The target was a DUF4148 domain-containing protein from Serendipita indica, possibly just one domain of it. The site was a helical surface mixing small, hydrophobic and charged side chains.

Target sequence: MRVGFYALLFASAALLASTAPLPNPPMTPAQHYAQAIHHEGLARHHTTVAEDHRQTANLHDNRIKAAKARYNAGLDPNGLTSAQKHQIERDHHLSLAAQAERHAATHNREAAYHRLHSQTPAPGTKRSIDELD

We began with a 79-residue minibinder that had no reliable docked pose: MKNFSPQEREGIEMVLKNADLSDDFKEAVSLAASEIEKGNADSEEFKKYLEKAKKLAEKSGNPVESGIYDEIVELAKRQ

The predicted pose of the binder on its target:
Amino acid sequence: MRVGFYALLFASAALLASTAPLPNPPMTPAQHYAQAIHHEGLARHHTTVAEDHRQTANLHDNRIKAAKARYNAGLDPNGLTSAQKHQIERDHHLSLAAQAERHAATHNREAAYHRLHSQTPAPGTKRSIDELD
Amino acid sequence: MKNFSPQEREGIEMVLKNADLSDDFKEAVSLAASEIEKGNADSEEFKKYLEKAKKLAEKSGNPVESGIYDEIVELAKRQ
Repeated sequence: MRVGFYALLFASAALLASTAPLPNPPMTPAQHYAQAIHHEGLARHHTTVAEDHRQTANLHDNRIKAAKARYNAGLDPNGLTSAQKHQIERDHHLSLAAQAERHAATHNREAAYHRLHSQTPAPGTKRSIDELD
Repeated sequence: MKNFSPQEREGIEMVLKNADLSDDFKEAVSLAASEIEKGNADSEEFKKYLEKAKKLAEKSGNPVESGIYDEIVELAKRQ
């Protein structure tokens, strides 16, 4: 009964046309620019979050090394247990940094798309934009 | 030479109107942008407005405010 589905879709389309607004117009170059700024701000935020996590992970990495050194020198019999606890914290912060970096990359891709389209002239404008250079 | 493209000028106005931003931040950015448009990106007034916007964005922790601030800095460099 695939033919009946097409007839149903045709009738539904007629009803939607009576109740639905026209599709939104394409985004303007200025709207693209505004979206690019928005996404760039979010990307920068997530980059900062990632950098903070990597800095914290590096502090834990230094503490791993120090705890192992104390154990090896006979100065702390618990040094390997301490190093293991710091390794867990380091790996946790590295995981959070990687997540934030993925969010920043997503926002940077969105921003690049919007930056490109913020430079596109409106349809029907003159083709001599390159002559301004 | 113009300091803003038409798209950049309109887009900044859209961001300031539509984003969830503090009124003080909006004012500081609007004044800084006005100085750029006048060609005064090296003026003491511009530096004052830009520093106010920077501090407000840092205080709020709002990443959109920080992004707008960075864009104003980049536009000022085209002077």

Every structure and outcome you will meet was predicted by computer, and none was tested experimentally.

## Trial 1: positions 10 and 15

We first evaluated Glu10→Gln/Val15→Leu, and the result was predicted to bind far more tightly than the start. A pose emerged, with the binder's first helix laying Gln10 against target Ala30, and Leu15 against target Ala34 and Ile37. Leucine's extra reach plausibly suited that hydrophobic patch, though the swaps came together. This became the current lead.

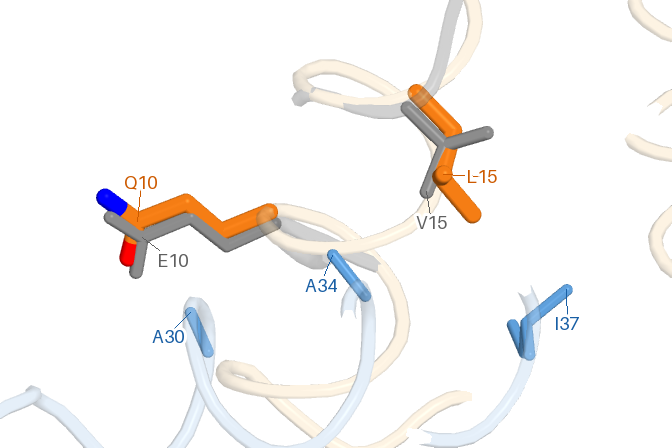
Val15→Leu and Glu10→Gln by target Ala30, Ala34 and Ile37, with old side chains gray, new ones orange and target residues blue. Here and below, any dashes link polar atoms that lie close in one sampled model; only those that persist from model to model count as bonds in the text.

## Trial 2: positions 19 and 64

The Ala19→Phe/Val64→Thr variant, built from the current lead, was computed to be much the stronger binder. Phe19, in a loop, reached target His38, which alanine had not. Thr64, on the fourth helix, packed and hydrogen-bonded with that histidine, which valine had only grazed. Binder Ile12 lost its packing on target Tyr33, but engaging the histidine from two positions probably outweighed that. Both swaps were kept.

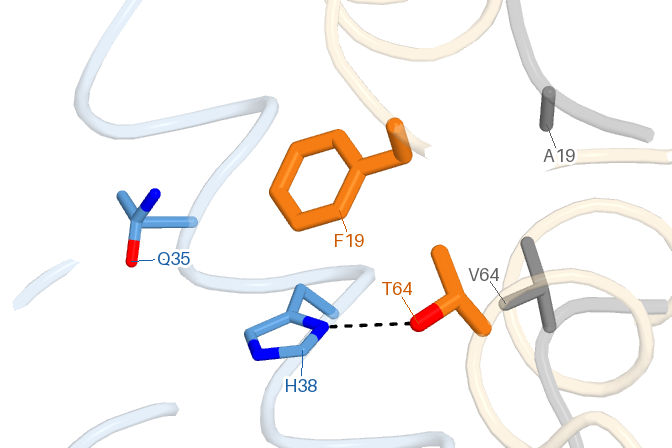
Val64→Thr and Ala19→Phe with target Gln35 and His38.

## Trial 3: positions 7 and 15

In silico, Gln7→Tyr/Leu15→Gln sharply lowered affinity. Gln7 had rested on target Pro29, and Leu15 on Ala34 and Ile37; now no dependable pose remained. A polar amide probably suited the hydrophobic patch poorly, though the bulky tyrosine may have contributed.

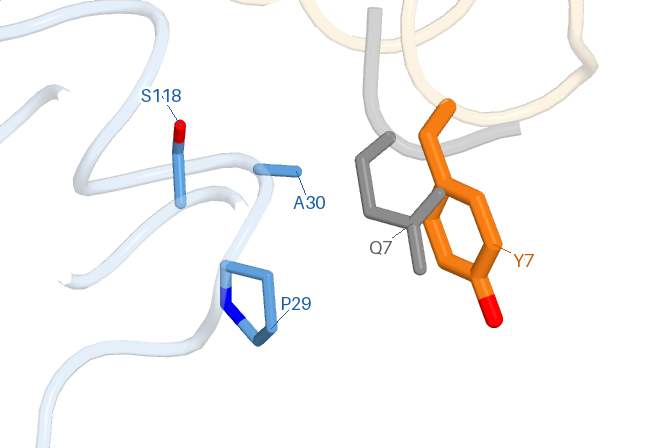
Gln7→Tyr, laid onto the earlier pose, near target Pro29, Ala30 and Ser118.

## Trial 4: positions 14 and 75

Next came Met14→Pro/Leu75→His, predicted to bind far more loosely than the current lead. Methionine had covered target Ala30 and Gln31, whereas proline only brushed Ala30 and Ala34. Position 75 still grazed target Tyr33. The pose shifted, Gln10 left target Ala30, and Phe19 and Pro63 gained contacts with target Ala34 and Gly41, respectively. Proline may have distorted the first helix.

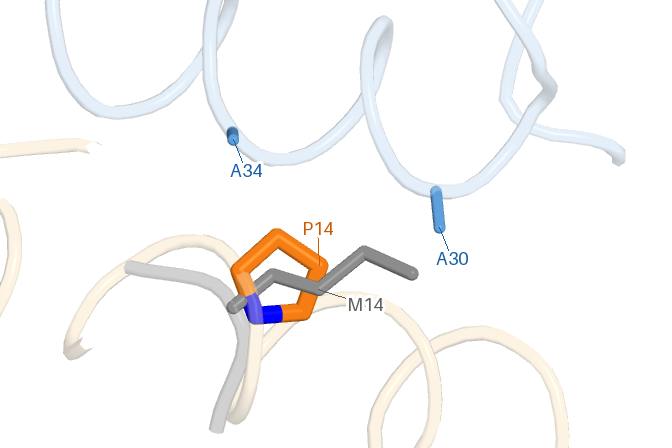
Met14→Pro near target Ala30 and Ala34, with the old binder laid onto the new pose.

## Trial 5: positions 12 and 15

The Ile12→Val/Leu15→Phe variant was modelled as much the weaker binder. Ile12 had merely skimmed target Tyr33, while Leu15 had sat against Ala34 and Ile37. The variant had no convincing pose, hinting that shape mattered at 15 as well as hydrophobicity.

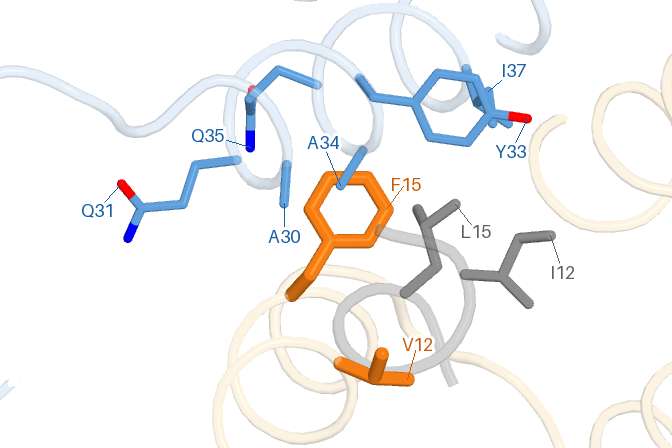
Leu15→Phe and Ile12→Val, laid onto the earlier pose, near target Tyr33, Ala34 and Ile37.

## Trial 6: positions 14 and 21

In silico, Met14→Leu/Leu21→Phe raised affinity. Leu14 met target Ala30 and Gln31 just as methionine had, and loop position 21 made no lasting target contact either way, so the contacts left the gain unexplained. Less flexible leucine may have helped, or Phe21 may have steadied the fold. This became the current lead.

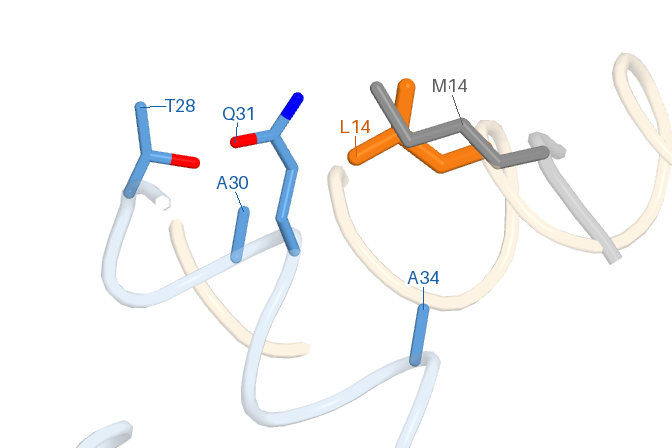
Met14→Leu with target Thr28, Ala30, Gln31 and Ala34.

## Trial 7: positions 14 and 71

With Leu14→Phe/Glu71→Gly, the predicted binding was looser. Phe14 traded target Ala30 and Gln31 for Ala34, and Gln10 lost Ala30. Glu71, on the fourth helix, had hydrogen-bonded to target Tyr33, packed against Tyr33 and Ile37, and formed a salt bridge with Arg115, close to the like-charged Glu40. Glycine hardly reached the target, although binder Glu74 took over the bridge and Ser66 met target Arg44. Poorer packing or a floppier helix could have been responsible.

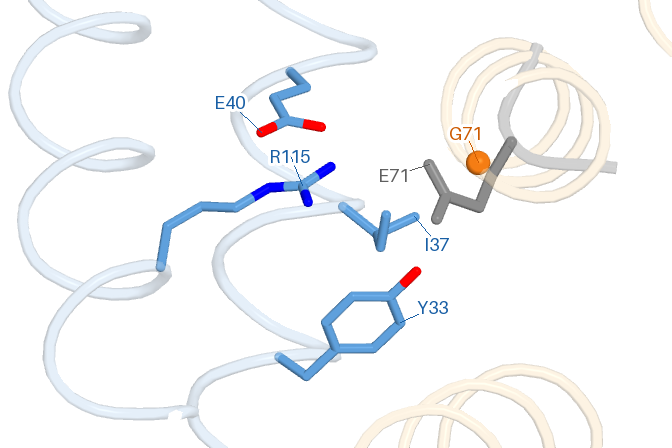
Glu71→Gly with target Tyr33, Ile37, Glu40 and Arg115.

## Trial 8: positions 2 and 71

The Lys2→Glu/Glu71→Ala variant was predicted to be neither stronger nor weaker. Position 2 stayed off the interface. Ala71 kept only the packing on target Ile37, and binder Glu74 again paired with target Arg115, near Glu40. Glu71 thus looked replaceable, perhaps because its neighbour compensated. The current lead stayed.

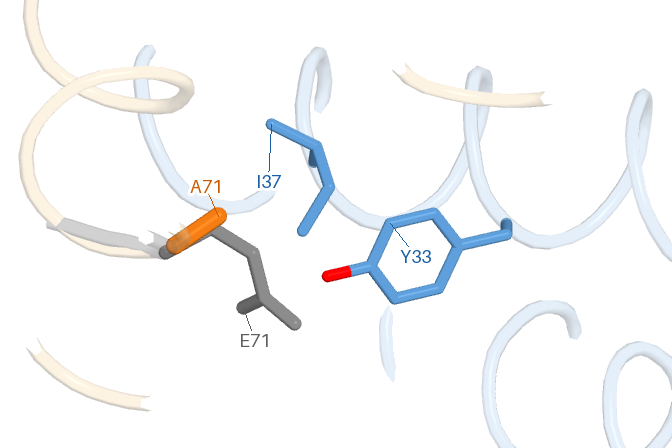
Glu71→Ala near target Tyr33 and Ile37, with the old binder laid onto the new pose.

## Trial 9: positions 12 and 70

In silico, Ile12→Glu/Asp70→Ile cut affinity steeply. Asp70 had packed and formed a salt bridge with target Arg44, and Ile12 had lightly touched Tyr33 and Ile37. No reliable pose survived. Either removing the arginine's partner or placing a charge by hydrophobic residues could explain it.

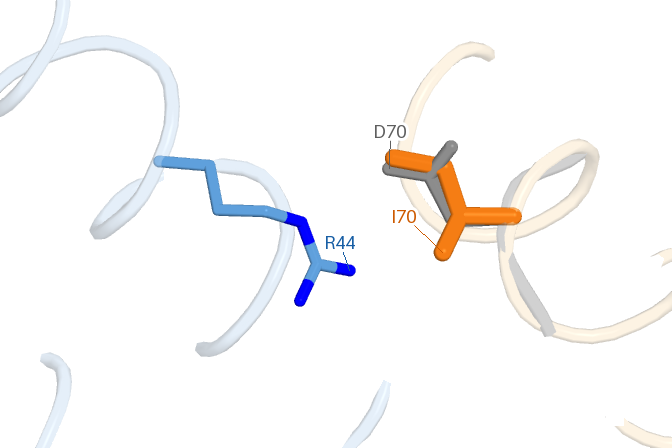
Asp70→Ile, laid onto the earlier pose, beside target Arg44.

## Trial 10: positions 15 and 71

We then evaluated Leu15→Val/Glu71→Phe, which was expected to bind far more loosely. As at the start, valine at 15 came without a trustworthy pose. It was probably too short for target Ala34 and Ile37, while Phe71 may have crowded Tyr33 and could not pair with Arg115.

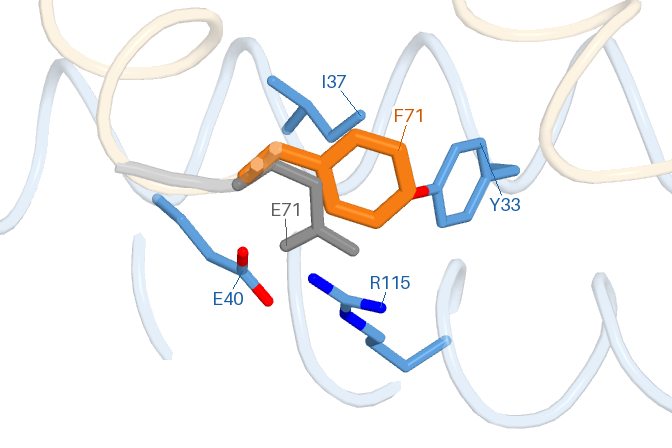
Glu71→Phe, laid onto the earlier pose, near target Tyr33, Ile37, Glu40 and Arg115.

## Trial 11: positions 10 and 33

The Gln10→Glu/Ala33→Val variant was computed to bind about as well as the current lead, which stayed. Glu10 lay on target Ala30 as glutamine had, and binder position 33, on the second helix, remained off the interface. Since restoring glutamate cost little, Leu15 probably drove the first trial's gain.

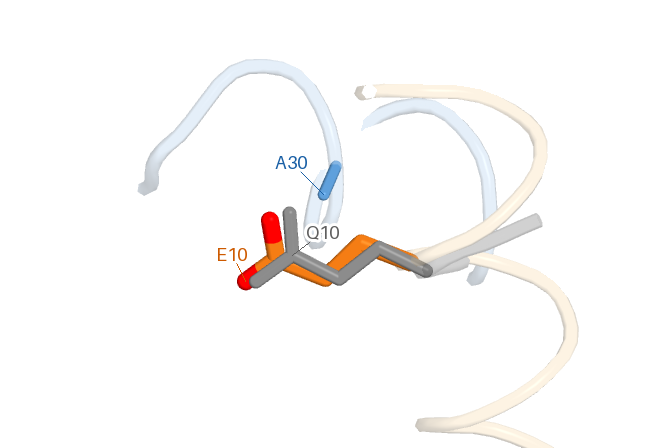
Gln10→Glu beside target Ala30.

## Trial 12: positions 14 and 15

In silico, Leu14→Gln/Leu15→Asn greatly lowered affinity. Gln14 kept target Gln31 but lost Ala30. Asn15 lost target Ile37, although it packed on Ala34 and hydrogen-bonded to its backbone. The pose moved, bringing binder Glu8 onto target Thr120. These additions apparently could not replace the hydrophobic packing.

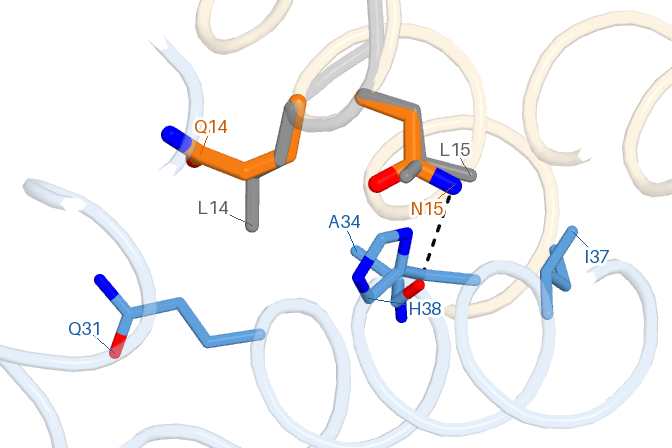
Leu15→Asn and Leu14→Gln near target Gln31, Ala34, Ile37 and His38, with the old binder laid onto the new pose.

## Trial 13: positions 14 and 75

For Leu14→Val/Leu75→Glu, the prediction was much looser binding. Val14 met target Ala34 instead of Ala30 and Gln31, and Glu75 lost leucine's faint touch on Tyr33. Valine's shorter reach or a charge at 75 may have been to blame.

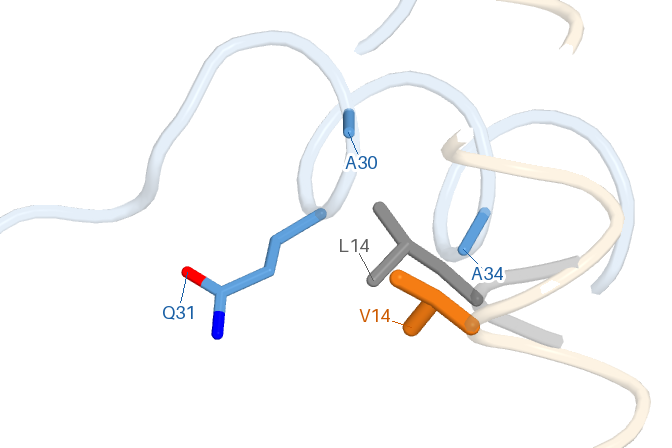
Leu14→Val with target Ala30, Gln31 and Ala34.

## Trial 14: positions 15 and 19

The Leu15→Phe/Phe19→Trp variant was modelled as by far the weaker binder. It docked differently: Phe15 covered target His38 as well as Ala34 and Ile37, while Trp19 left His38 for target Ala17. The larger side chains probably did not fit the earlier arrangement.

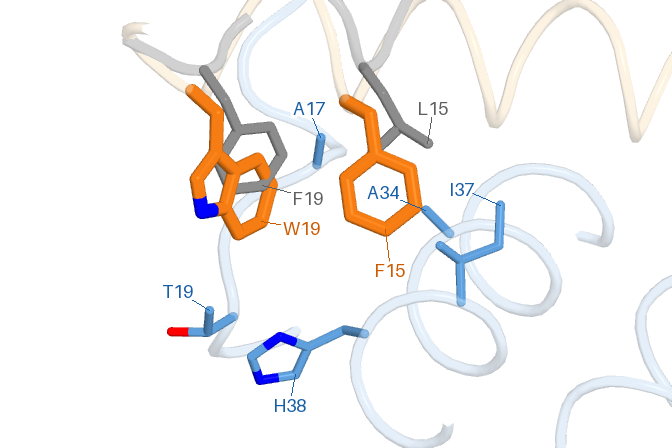
Leu15→Phe and Phe19→Trp near target Ala17, Ala34, Ile37 and His38, with the old binder laid onto the new pose.

## Trial 15: positions 10 and 64

In silico, Gln10→Lys/Thr64→Glu lowered affinity substantially. Yet Lys10 still lay on target Ala30, and Glu64 still packed and hydrogen-bonded with His38. The contacts did not explain the drop, though both swaps introduced a charge.

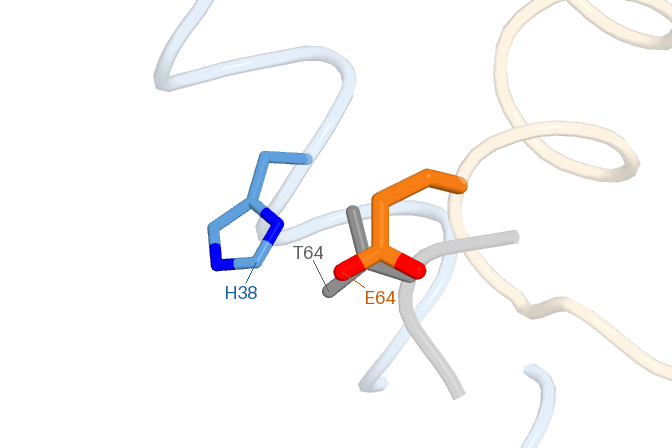
Thr64→Glu beside target His38.

## Trial 16: positions 1 and 75

Evaluating Met1→Asn/Leu75→Ile gave a design predicted to be about as tight as the current lead, which stayed. Position 1 remained off the interface, and Ile75 skimmed target Tyr33 as leucine had, as you might expect of such similar side chains.

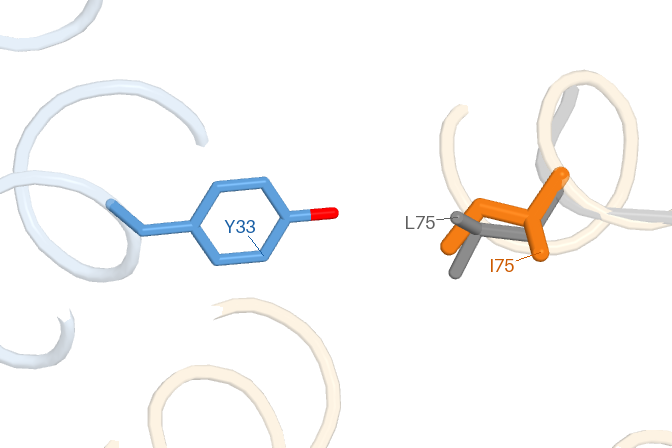
Leu75→Ile near target Tyr33, with the old binder laid onto the new pose.

## Trial 17: positions 33 and 65

The Ala33→Val/Glu65→Met variant was computed to be neither stronger nor weaker, and was not kept. Neither binder position held a target contact before or after, which probably explained the tolerance.

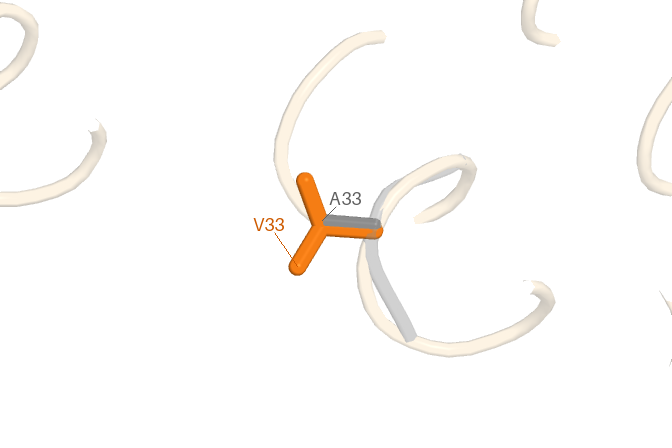
Ala33→Val, with the old binder laid onto the new pose and no target residue close enough to draw.

## Trial 18: positions 12 and 19

In silico, Ile12→Trp/Phe19→Tyr sharply reduced affinity. Trp12 grazed target Tyr33 but no longer Ile37. Tyr19 stayed on target His38 and added a hydrogen bond to Gln35, while the pose shifted and binder Ser66 met target Arg44. Tryptophan's bulk may have disturbed the fit, but the swaps were not separated.

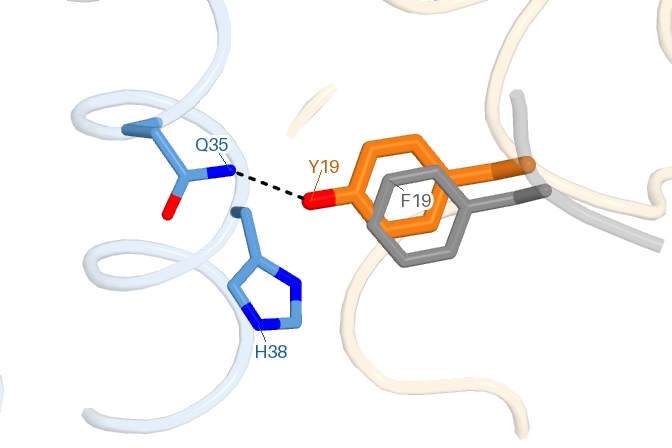
Phe19→Tyr with target Gln35 and His38.

## What this target wanted

The best design came from trial 6 and carried Glu10→Gln/Met14→Leu/Val15→Leu/Ala19→Phe/Leu21→Phe/Val64→Thr. It had a confidently modelled interface and was predicted to bind far better than the start.

Final sequence: MKNFSPQERQGIELLLKNFDFSDDFKEAVSLAASEIEKGNADSEEFKKYLEKAKKLAEKSGNPTESGIYDEIVELAKRQ

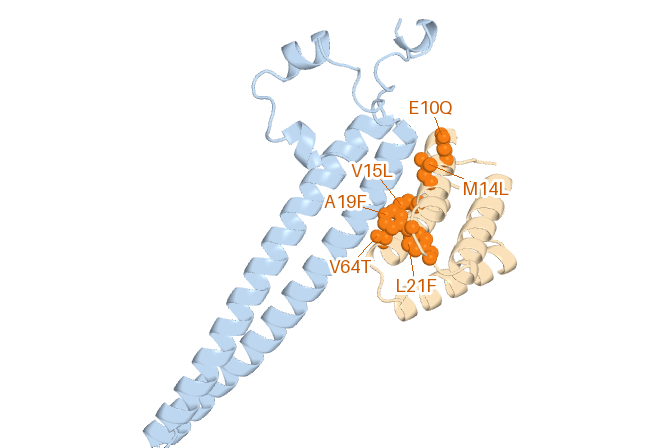
The final complex, with the target pale blue, the binder pale orange and side chains that differ from the start as orange spheres.

The predictions favored leucines at binder positions 14 and 15, covering target Ala30, Gln31, Ala34 and Ile37, with Phe19 and the small, hydrogen-bonding Thr64 on target His38. Acidic side chains faced the arginines: Asp70 for target Arg44, and Glu71 or Glu74 for Arg115. Around these, binder Gln7, Glu8 and Gln10 rested on target Pro29, Tyr33 and Ala30, respectively, and Pro63 on Leu42 and His45.

Because the swaps came in pairs, the warnings remain inferences. The predictions disfavored smaller, polar or aromatic replacements for either leucine, and proline at 14. They also disfavored variants that altered binder Ile12, Phe19 or Asp70, put glycine or phenylalanine at 71, made 75 polar, or combined Lys10 with Glu64. Above all, they favored well-fitted hydrophobic packing, and an added hydrogen bond did not make up for losing it.